User: The target is a DUF3850 domain-containing protein: MKFNCDLEKGDVIIFTYTNYKGRTLVRKAIIEGFFFGANEYHPEYQVFIKGYDLDKMSERTYAVKDIEEVKVVRKISKM

The starting nanobody, numbered sequentially along its chain, is: QVQLVESGGGLVQPGGSLRLSCAASGFTFGLYAMNWYRQVPGQGLEWVTSIYTPEVINYADSVKGRFTVSRDNPKSTVSLQMNSLKPEDTGVYYCMAERVLELDEKHWGQGTQVTVSS

In silico complex, binder last:
């Protein structure tokens, strides 16, 4: 599963995200991993990002299909 | 006022274990990467480990497999479990907090002594 940039665990990203209610907001997160799955709000099997959300200060799951305008602002793995 | 206070240092025999703790106050802990550095006698300051989240952790090659870092965000603490200690691990261990989104904001603790000797 790909989108317009290569993301990996340890990337700090700023991105535009549209939630299941259709609300679109800019988010900041540290990528902790990727997984393939489905849930109540995303019933089709697809790729998700598991991240630590720096605005909410908590773990969040983001559907990759709902991410736009992603920017990698720091790569922790290269520190 | 930002404070980082290390504890848990002491004298231990080679092969022994110690657990260091760093208590933080005065800032929003969850927005900071937490780091351990050590000052080894006769050498400069050496990076040991960094923890950004419970899942995003880096270790220096010299400590991989022997040291385990962890953080407890609700309690604003970071810990370093040091196993299989060697004489070359002797030094003053410092906790350092760095904002994840702003690389030039760093706060240092005062250090705790670890001595590994027969």
């Amino acid at each position: 599963m790909k989108f317009n940039c290569d993301l990996e665990k340890g990337d700090v990203i700023i991105f535009t995200y549209t939630n299941y209610k259709g609300r679109t907001l800019v988010r900041k997160a540290i990528i902790e991993g990727f997984f393939f799955g489905a849930n109540e709000y995303h019933p089709e099997y697809q790729v998700f990002i598991k991240g630590y959300d720096l605005d909410k200060m908590s773990e969040r799951t983001y559907a990759v299909k709902d991410i736009e305008e992603v920017k990698v602002v720091r790569k922790i793995s290269k520190m | 006022q930002v404070q980082l206070v290390e504890s848990g240092g002491g004298l231990v025999q080679p092969g022994g274990s110690l657990r260091l703790s760093c208590a933080a106050s005065g800032f929003t802990f969850g927005l900071y990467a937490m780091n351990w550095y050590r000052q080894v006698p006769g050498q400069g300051l050496e990076w040991v480990t960094s923890i950004y989240t419970p899942e995003v952790i880096n270790y220096a090659d010299s400590v991989k497999g022997r040291f385990t870092v962890s953080r407890d965000n609700p309690k604003s603490t970071v810990s370093l479990q040091m196993n299989s200690l060697k004489p070359e691990d002797t030094g003053v261990y410092y906790c350092m907090a760095e904002r994840v989104l702003e690389l030039d904001e760093k706060h240092w603790g005062q250090g705790t002594q670890v001595t590994v000797s027969s």

Expert: Every structure and every effect on binding described here is a computed prediction, not a measurement.

User: What does T53I do in the binder's CDR2?

Expert: T53I is predicted to be damaging. T53 rests against the target's I30, E32 and Y52 and hydrogen-bonds to E32, whereas the mutant cannot be placed reliably. Isoleucine has no hydroxyl, so it probably leaves that carboxylate without a partner.

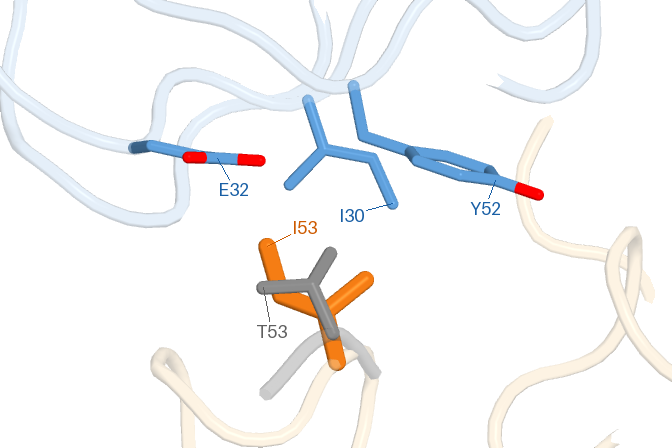
T53I near the target's I30, E32 and Y52, with the old side chain gray, the new one orange and target residues blue. The close-ups each come from a single predicted structure, whose polar contacts are dashed; some don't hold up in repeat predictions, and the text doesn't count them.

User: And E98M, in CDR3?

Expert: This edit is computed to be strongly unfavorable. E98 forms a salt bridge with the target's R74, which neutral methionine cannot do. That loss may contribute, though the mutant yields no dependable complex to inspect.

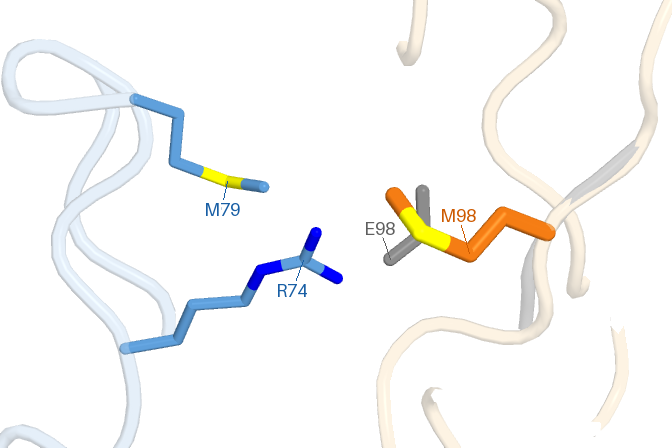
E98M laid onto the earlier pose, with the target's R74 and M79.

User: How does E55P fare in CDR2?

Expert: It is predicted to be damaging. E55 touches the target's E32 and makes a backbone hydrogen bond to K9 in a target loop. Proline lacks an amide hydrogen and restricts the backbone, which may disturb this arrangement, but the mutant's placement is uncertain.

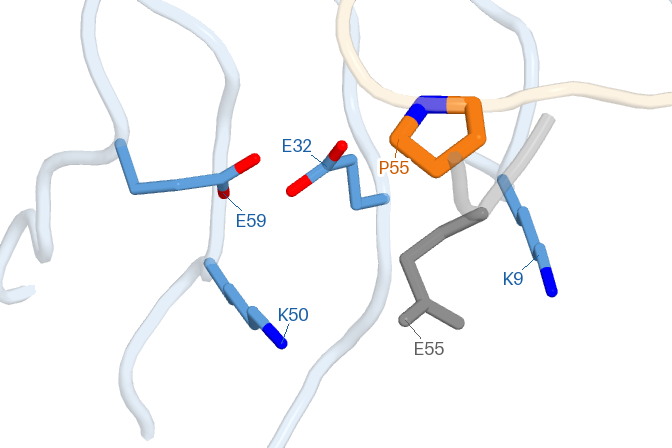
E55P overlaid on the earlier pose, near the target's K9, E32, K50 and E59.

User: What about L103P in CDR3?

Expert: L103P is predicted to be advantageous, and this mutant becomes the incumbent, the best design so far. Proline lies against the target's R74 just as leucine does, while the binder's V56 loses touch with the target's K9. The contacts don't explain the gain; perhaps proline steadies CDR3.

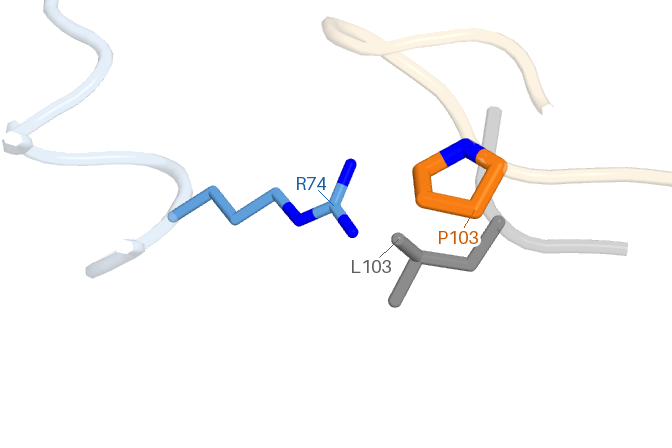
L103P beside the target's R74.

User: What happens with Y52D in the binder's CDR2?

Expert: The change is computed to be highly unfavorable. The binder's tyrosine covers I76, a helical target residue, and the mutant finds no convincing pose. A small, charged aspartate is probably a poor cover for that hydrophobic side chain.

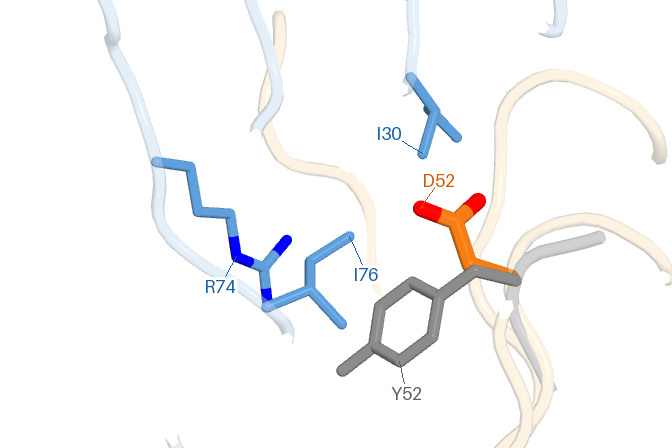
The binder's Y52D on the earlier pose, with the target's I30, R74 and I76.

User: And N58R, further along CDR2?

Expert: N58R is computed to be favorable and joins L103P in the incumbent. Asparagine only grazes the target's I76 and M79. Arginine lies against both and hydrogen-bonds to the backbone of I76, S77 and M79, so its reach and multiple donors probably account for the gain. Elsewhere, the binder's V56 meets the target's G10, while P103 leaves the target's R74.

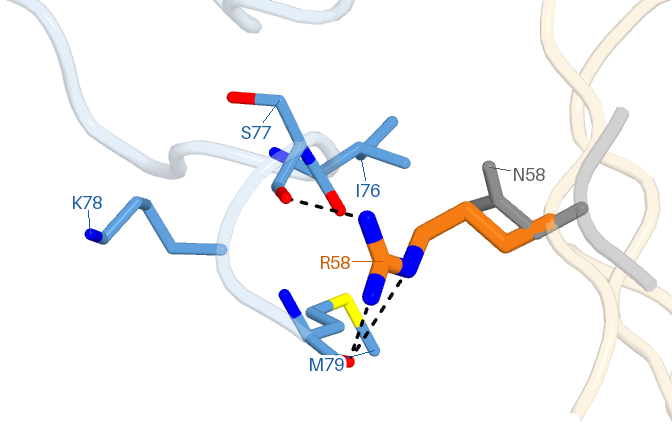
N58R alongside the target's I76, S77, K78 and M79.

User: What does L31I/L101E do, across CDR1 and CDR3?

Expert: The pair is predicted to be severely damaging. I31 keeps leucine's contacts with the target's L54 and M57. E101 gains a salt bridge to the target's K28 but gives up L54, and several CDR2 contacts disappear. The new charge pair may not repay the lost hydrophobic packing, although neither edit is isolated.

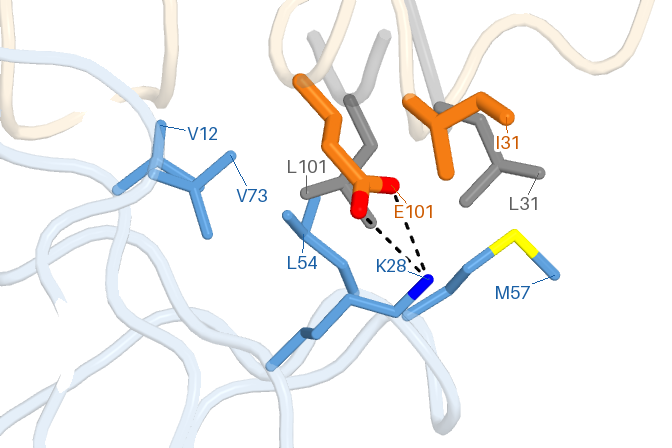
L31I/L101E among the target's V12, K28, L54, M57 and V73.

User: And L31D/V100E, in the same two loops?

Expert: This mutant is computed to be very unfavorable. In the incumbent, L31 touches the target's L54 and M57, while V100 sits on the target's V12 and I30 and makes a backbone hydrogen bond to R74. No trustworthy complex emerges. Both edits bring acids to hydrophobic surfaces, where shedding water is probably costly, but their shares are unknown.

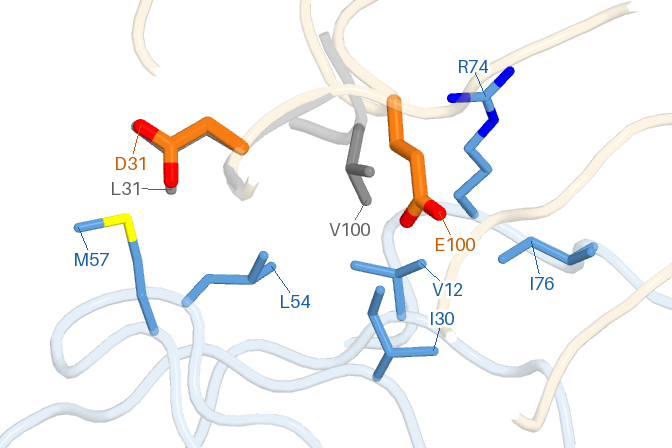
L31D/V100E superposed on the earlier pose, near the target's V12, I30, L54 and M57.

User: How about E98D/R99P in CDR3?

Expert: Together they are predicted to be highly damaging. D98 forms a salt bridge with the target's R74, which E98 only brushes in this incumbent, and P99 keeps the backbone hydrogen bond to R74. However, the binder's R58 loses its bonds to the target's S77 and M79, and V56 leaves the target's I76. One or both edits may reshape CDR3 at CDR2's expense.

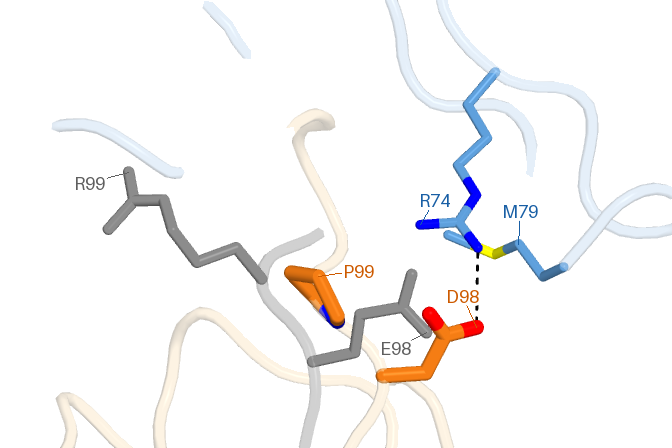
E98D/R99P with the target's R74 and M79.

User: What does E98Y do?

Expert: It is computed to be strongly unfavorable. Tyrosine trades glutamate's faint contact with the target's R74 for packing on M79. The binder's R58 loses its own packing on M79 and its bond to the target's S77, and the binder's E55 nears the target's like-charged E59. The ring may be crowding R58.

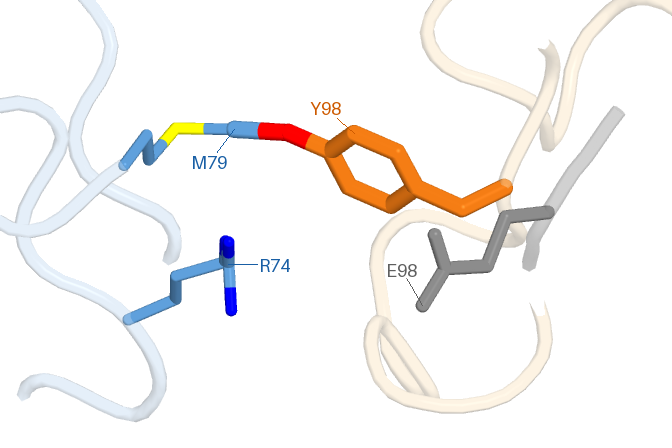
E98Y near the target's R74 and M79.

User: And R58K?

Expert: R58K is predicted to be tolerated, with essentially no change, so the incumbent keeps arginine. Lysine still touches the target's I76 and bonds to the backbone of I76 and M79, though the S77 bond and M79 packing go. A long, positive hydrogen-bond donor seems sufficient.

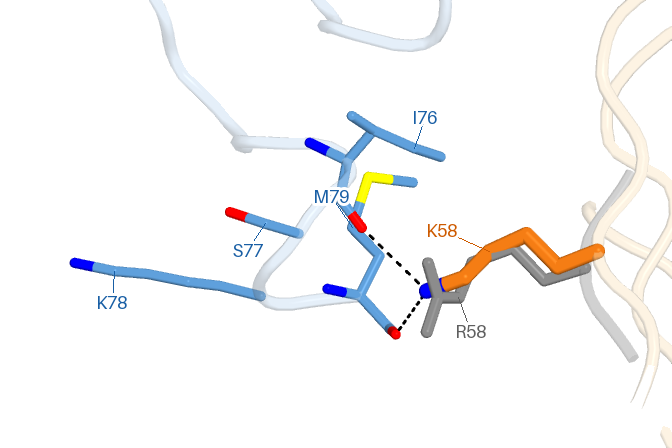
R58K beside the target's I76, S77, K78 and M79.

User: What about Y52T/R58L, both in the binder's CDR2?

Expert: The combination is predicted to be severely damaging. Both original residues lean on the target's I76 and M79, and the mutant has no reliable pose. Threonine covers less surface than a ring, and leucine cannot make arginine's hydrogen bonds; either loss could be responsible.

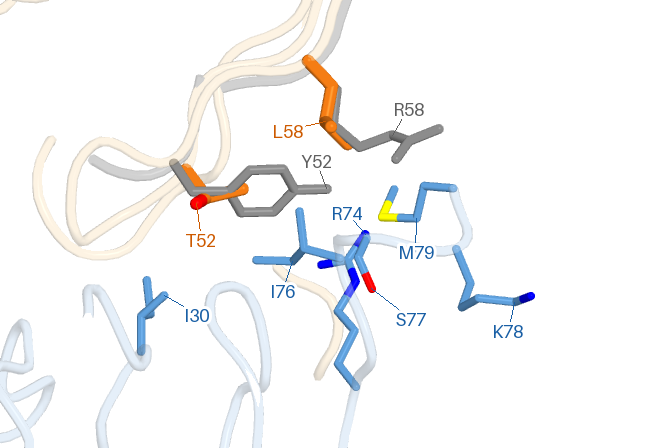
Y52T/R58L laid onto the earlier pose, with the target's I76, S77 and M79.

User: How does Y52F/E55A fare in that loop?

Expert: This pair is computed to be favorable, and both edits enter the incumbent. F52 keeps the target's I76 and exchanges M79 for R74. A55 retains glutamate's contacts with the target's K9 backbone hydrogen bond and E32 packing alike. The binder's E98 regains its salt bridge to the target's R74, while R99 loses its backbone bond there. Removing an acid beside E32 may ease repulsion, and phenylalanine may suit the nonpolar surface, but neither can be credited alone.

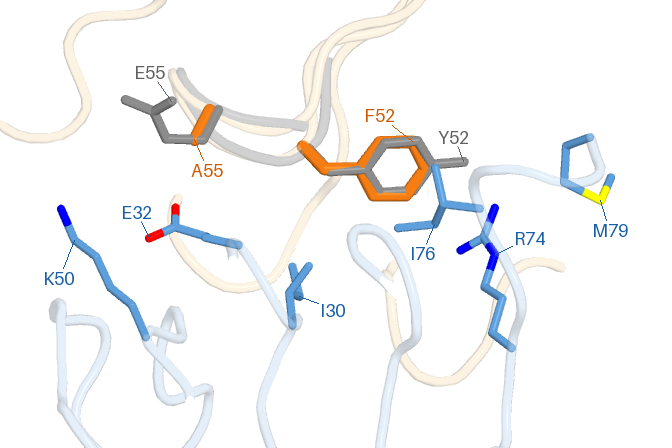
Y52F/E55A with the target's E32, R74, I76 and M79.

User: What does L101P do in CDR3?

Expert: L101P is predicted to be very damaging. Proline still touches the target's L54 and swaps packing on K28 for a backbone hydrogen bond, but the binder shifts. In CDR1, T28, G30 and L31 lose contacts with the target's M57, Y52 and L54, respectively. Leucine probably helps hold an orientation that lets both loops engage.

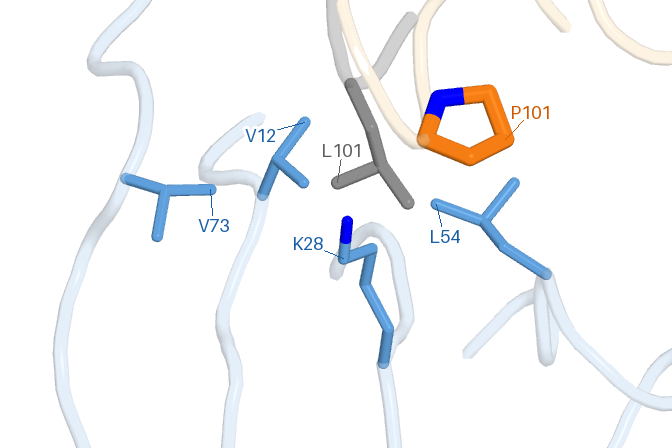
L101P among the target's V12, K28, L54 and V73.

User: And P103D?

Expert: It is computed to be markedly unfavorable, by a large margin. Proline rests on the target's R74, whereas aspartate scarcely reaches it and forms no salt bridge. The binder's G30 also loses its bond to the target's Y52. Nonpolar packing, which leucine also supplies, appears to matter more here than opposite charge.

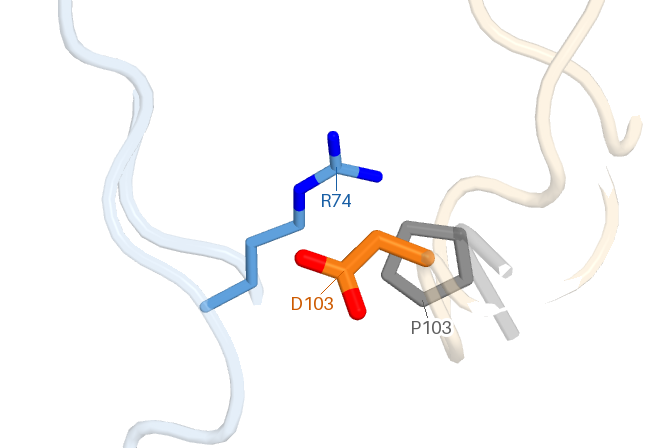
P103D next to the target's R74.

User: What about F52I/R99H, in CDR2 and CDR3?

Expert: These edits are predicted to be damaging. I52 keeps the target's I76 but trades R74 for I30, and H99 makes a backbone hydrogen bond to R74, which R99 only skims. The binder's T28 and G30 lose their CDR1 contacts. The result fits a preference for a ring at binder position 52, though R99H could also contribute.

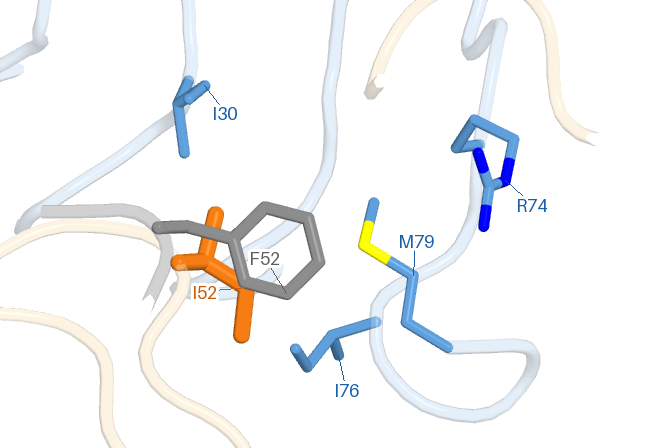
F52I with the target's I30, R74, I76 and M79.

User: What happens with G30H in CDR1?

Expert: G30H is computed to be highly unfavorable. Glycine makes a backbone hydrogen bond to the target's Y52. Histidine instead presses against the target's Y52 and M57, and the binder's T28 loses M57. The loop probably needs glycine's small size or flexibility to approach closely.

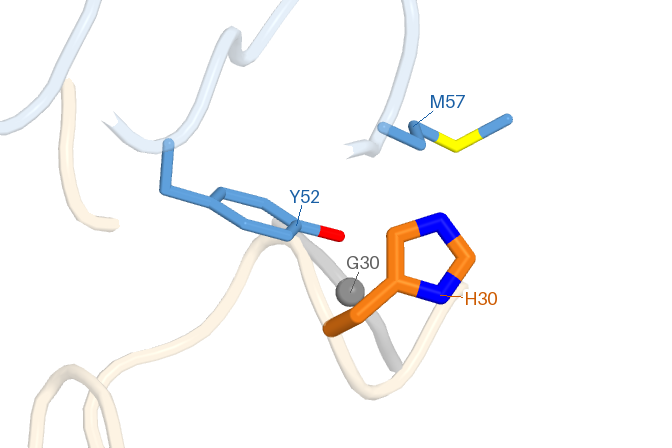
G30H against the target's Y52 and M57.

User: And V56F in CDR2?

Expert: This mutant is predicted to be damaging. Valine touches the target's E32 and I76, while phenylalanine keeps I76 and reaches K9 and G10 instead of E32. The binder's T53 and R58 lose packing on the target's I30 and I76, respectively, suggesting that the ring displaces its neighbors.

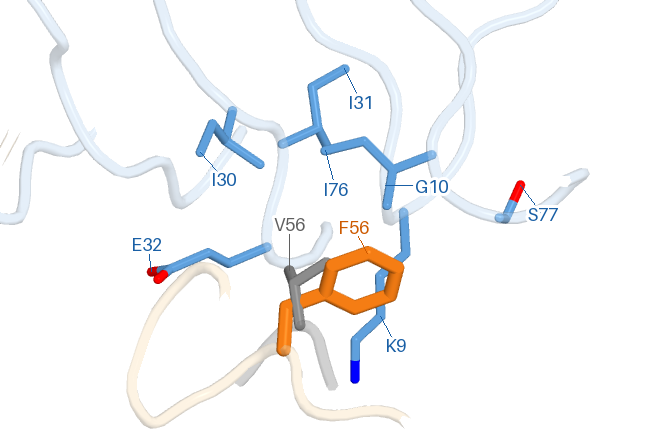
V56F near the target's K9, G10, I30, E32 and I76.

User: How does T28S fare in CDR1?

Expert: T28S is predicted to be tolerated, and the incumbent stays as it is. Threonine lies against the target's M57, which serine hardly touches, and the binder's V100 loses the target's L54. Neither contact seems essential.

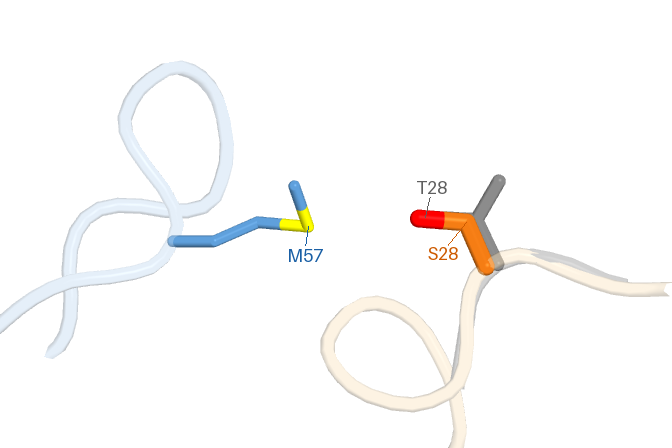
T28S beside the target's M57.

User: Which design is best overall?

Expert: The incumbent carrying Y52F/E55A/N58R/L103P is predicted to bind far better than the start, with a confidently modelled interface.

Its sequence is: QVQLVESGGGLVQPGGSLRLSCAASGFTFGLYAMNWYRQVPGQGLEWVTSIFTPAVIRYADSVKGRFTVSRDNPKSTVSLQMNSLKPEDTGVYYCMAERVLEPDEKHWGQGTQVTVSS

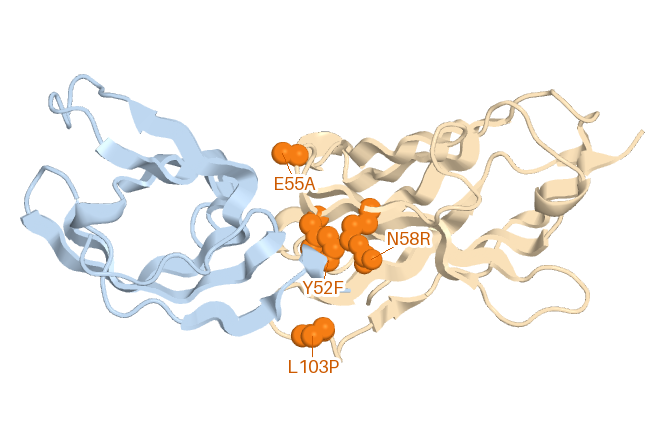
The final complex, with the target pale blue, the binder pale orange and side chains that differ from the start as orange spheres.

User: What does this target want from a binder?

Expert: The predictions favor hydrophobic cover supported by well-placed hydrogen bonds. In CDR2, that means an aromatic residue at 52 and a compact valine at 56 on the target's I76, threonine at 53 bonding to the target's E32, and arginine or lysine at 58 reaching the backbone around the target's I76 and M79. Alanine suits position 55, at least alongside F52.

In CDR3, they favor glutamate at 98 and proline at 103 beside the target's R74, with nonpolar V100 and L101 over the target's V12, I30 and L54. In CDR1, they favor glycine at 30 against the target's Y52 and leucine at 31 on the target's L54 and M57, while 28 accepts threonine or serine.

They disfavor acids on the hydrophobic patches, added bulk at binder positions 30 and 56, and proline at 55 or 101. A new salt bridge or hydrogen bond does not ensure a predicted gain, especially when a neighboring loop loses its contacts.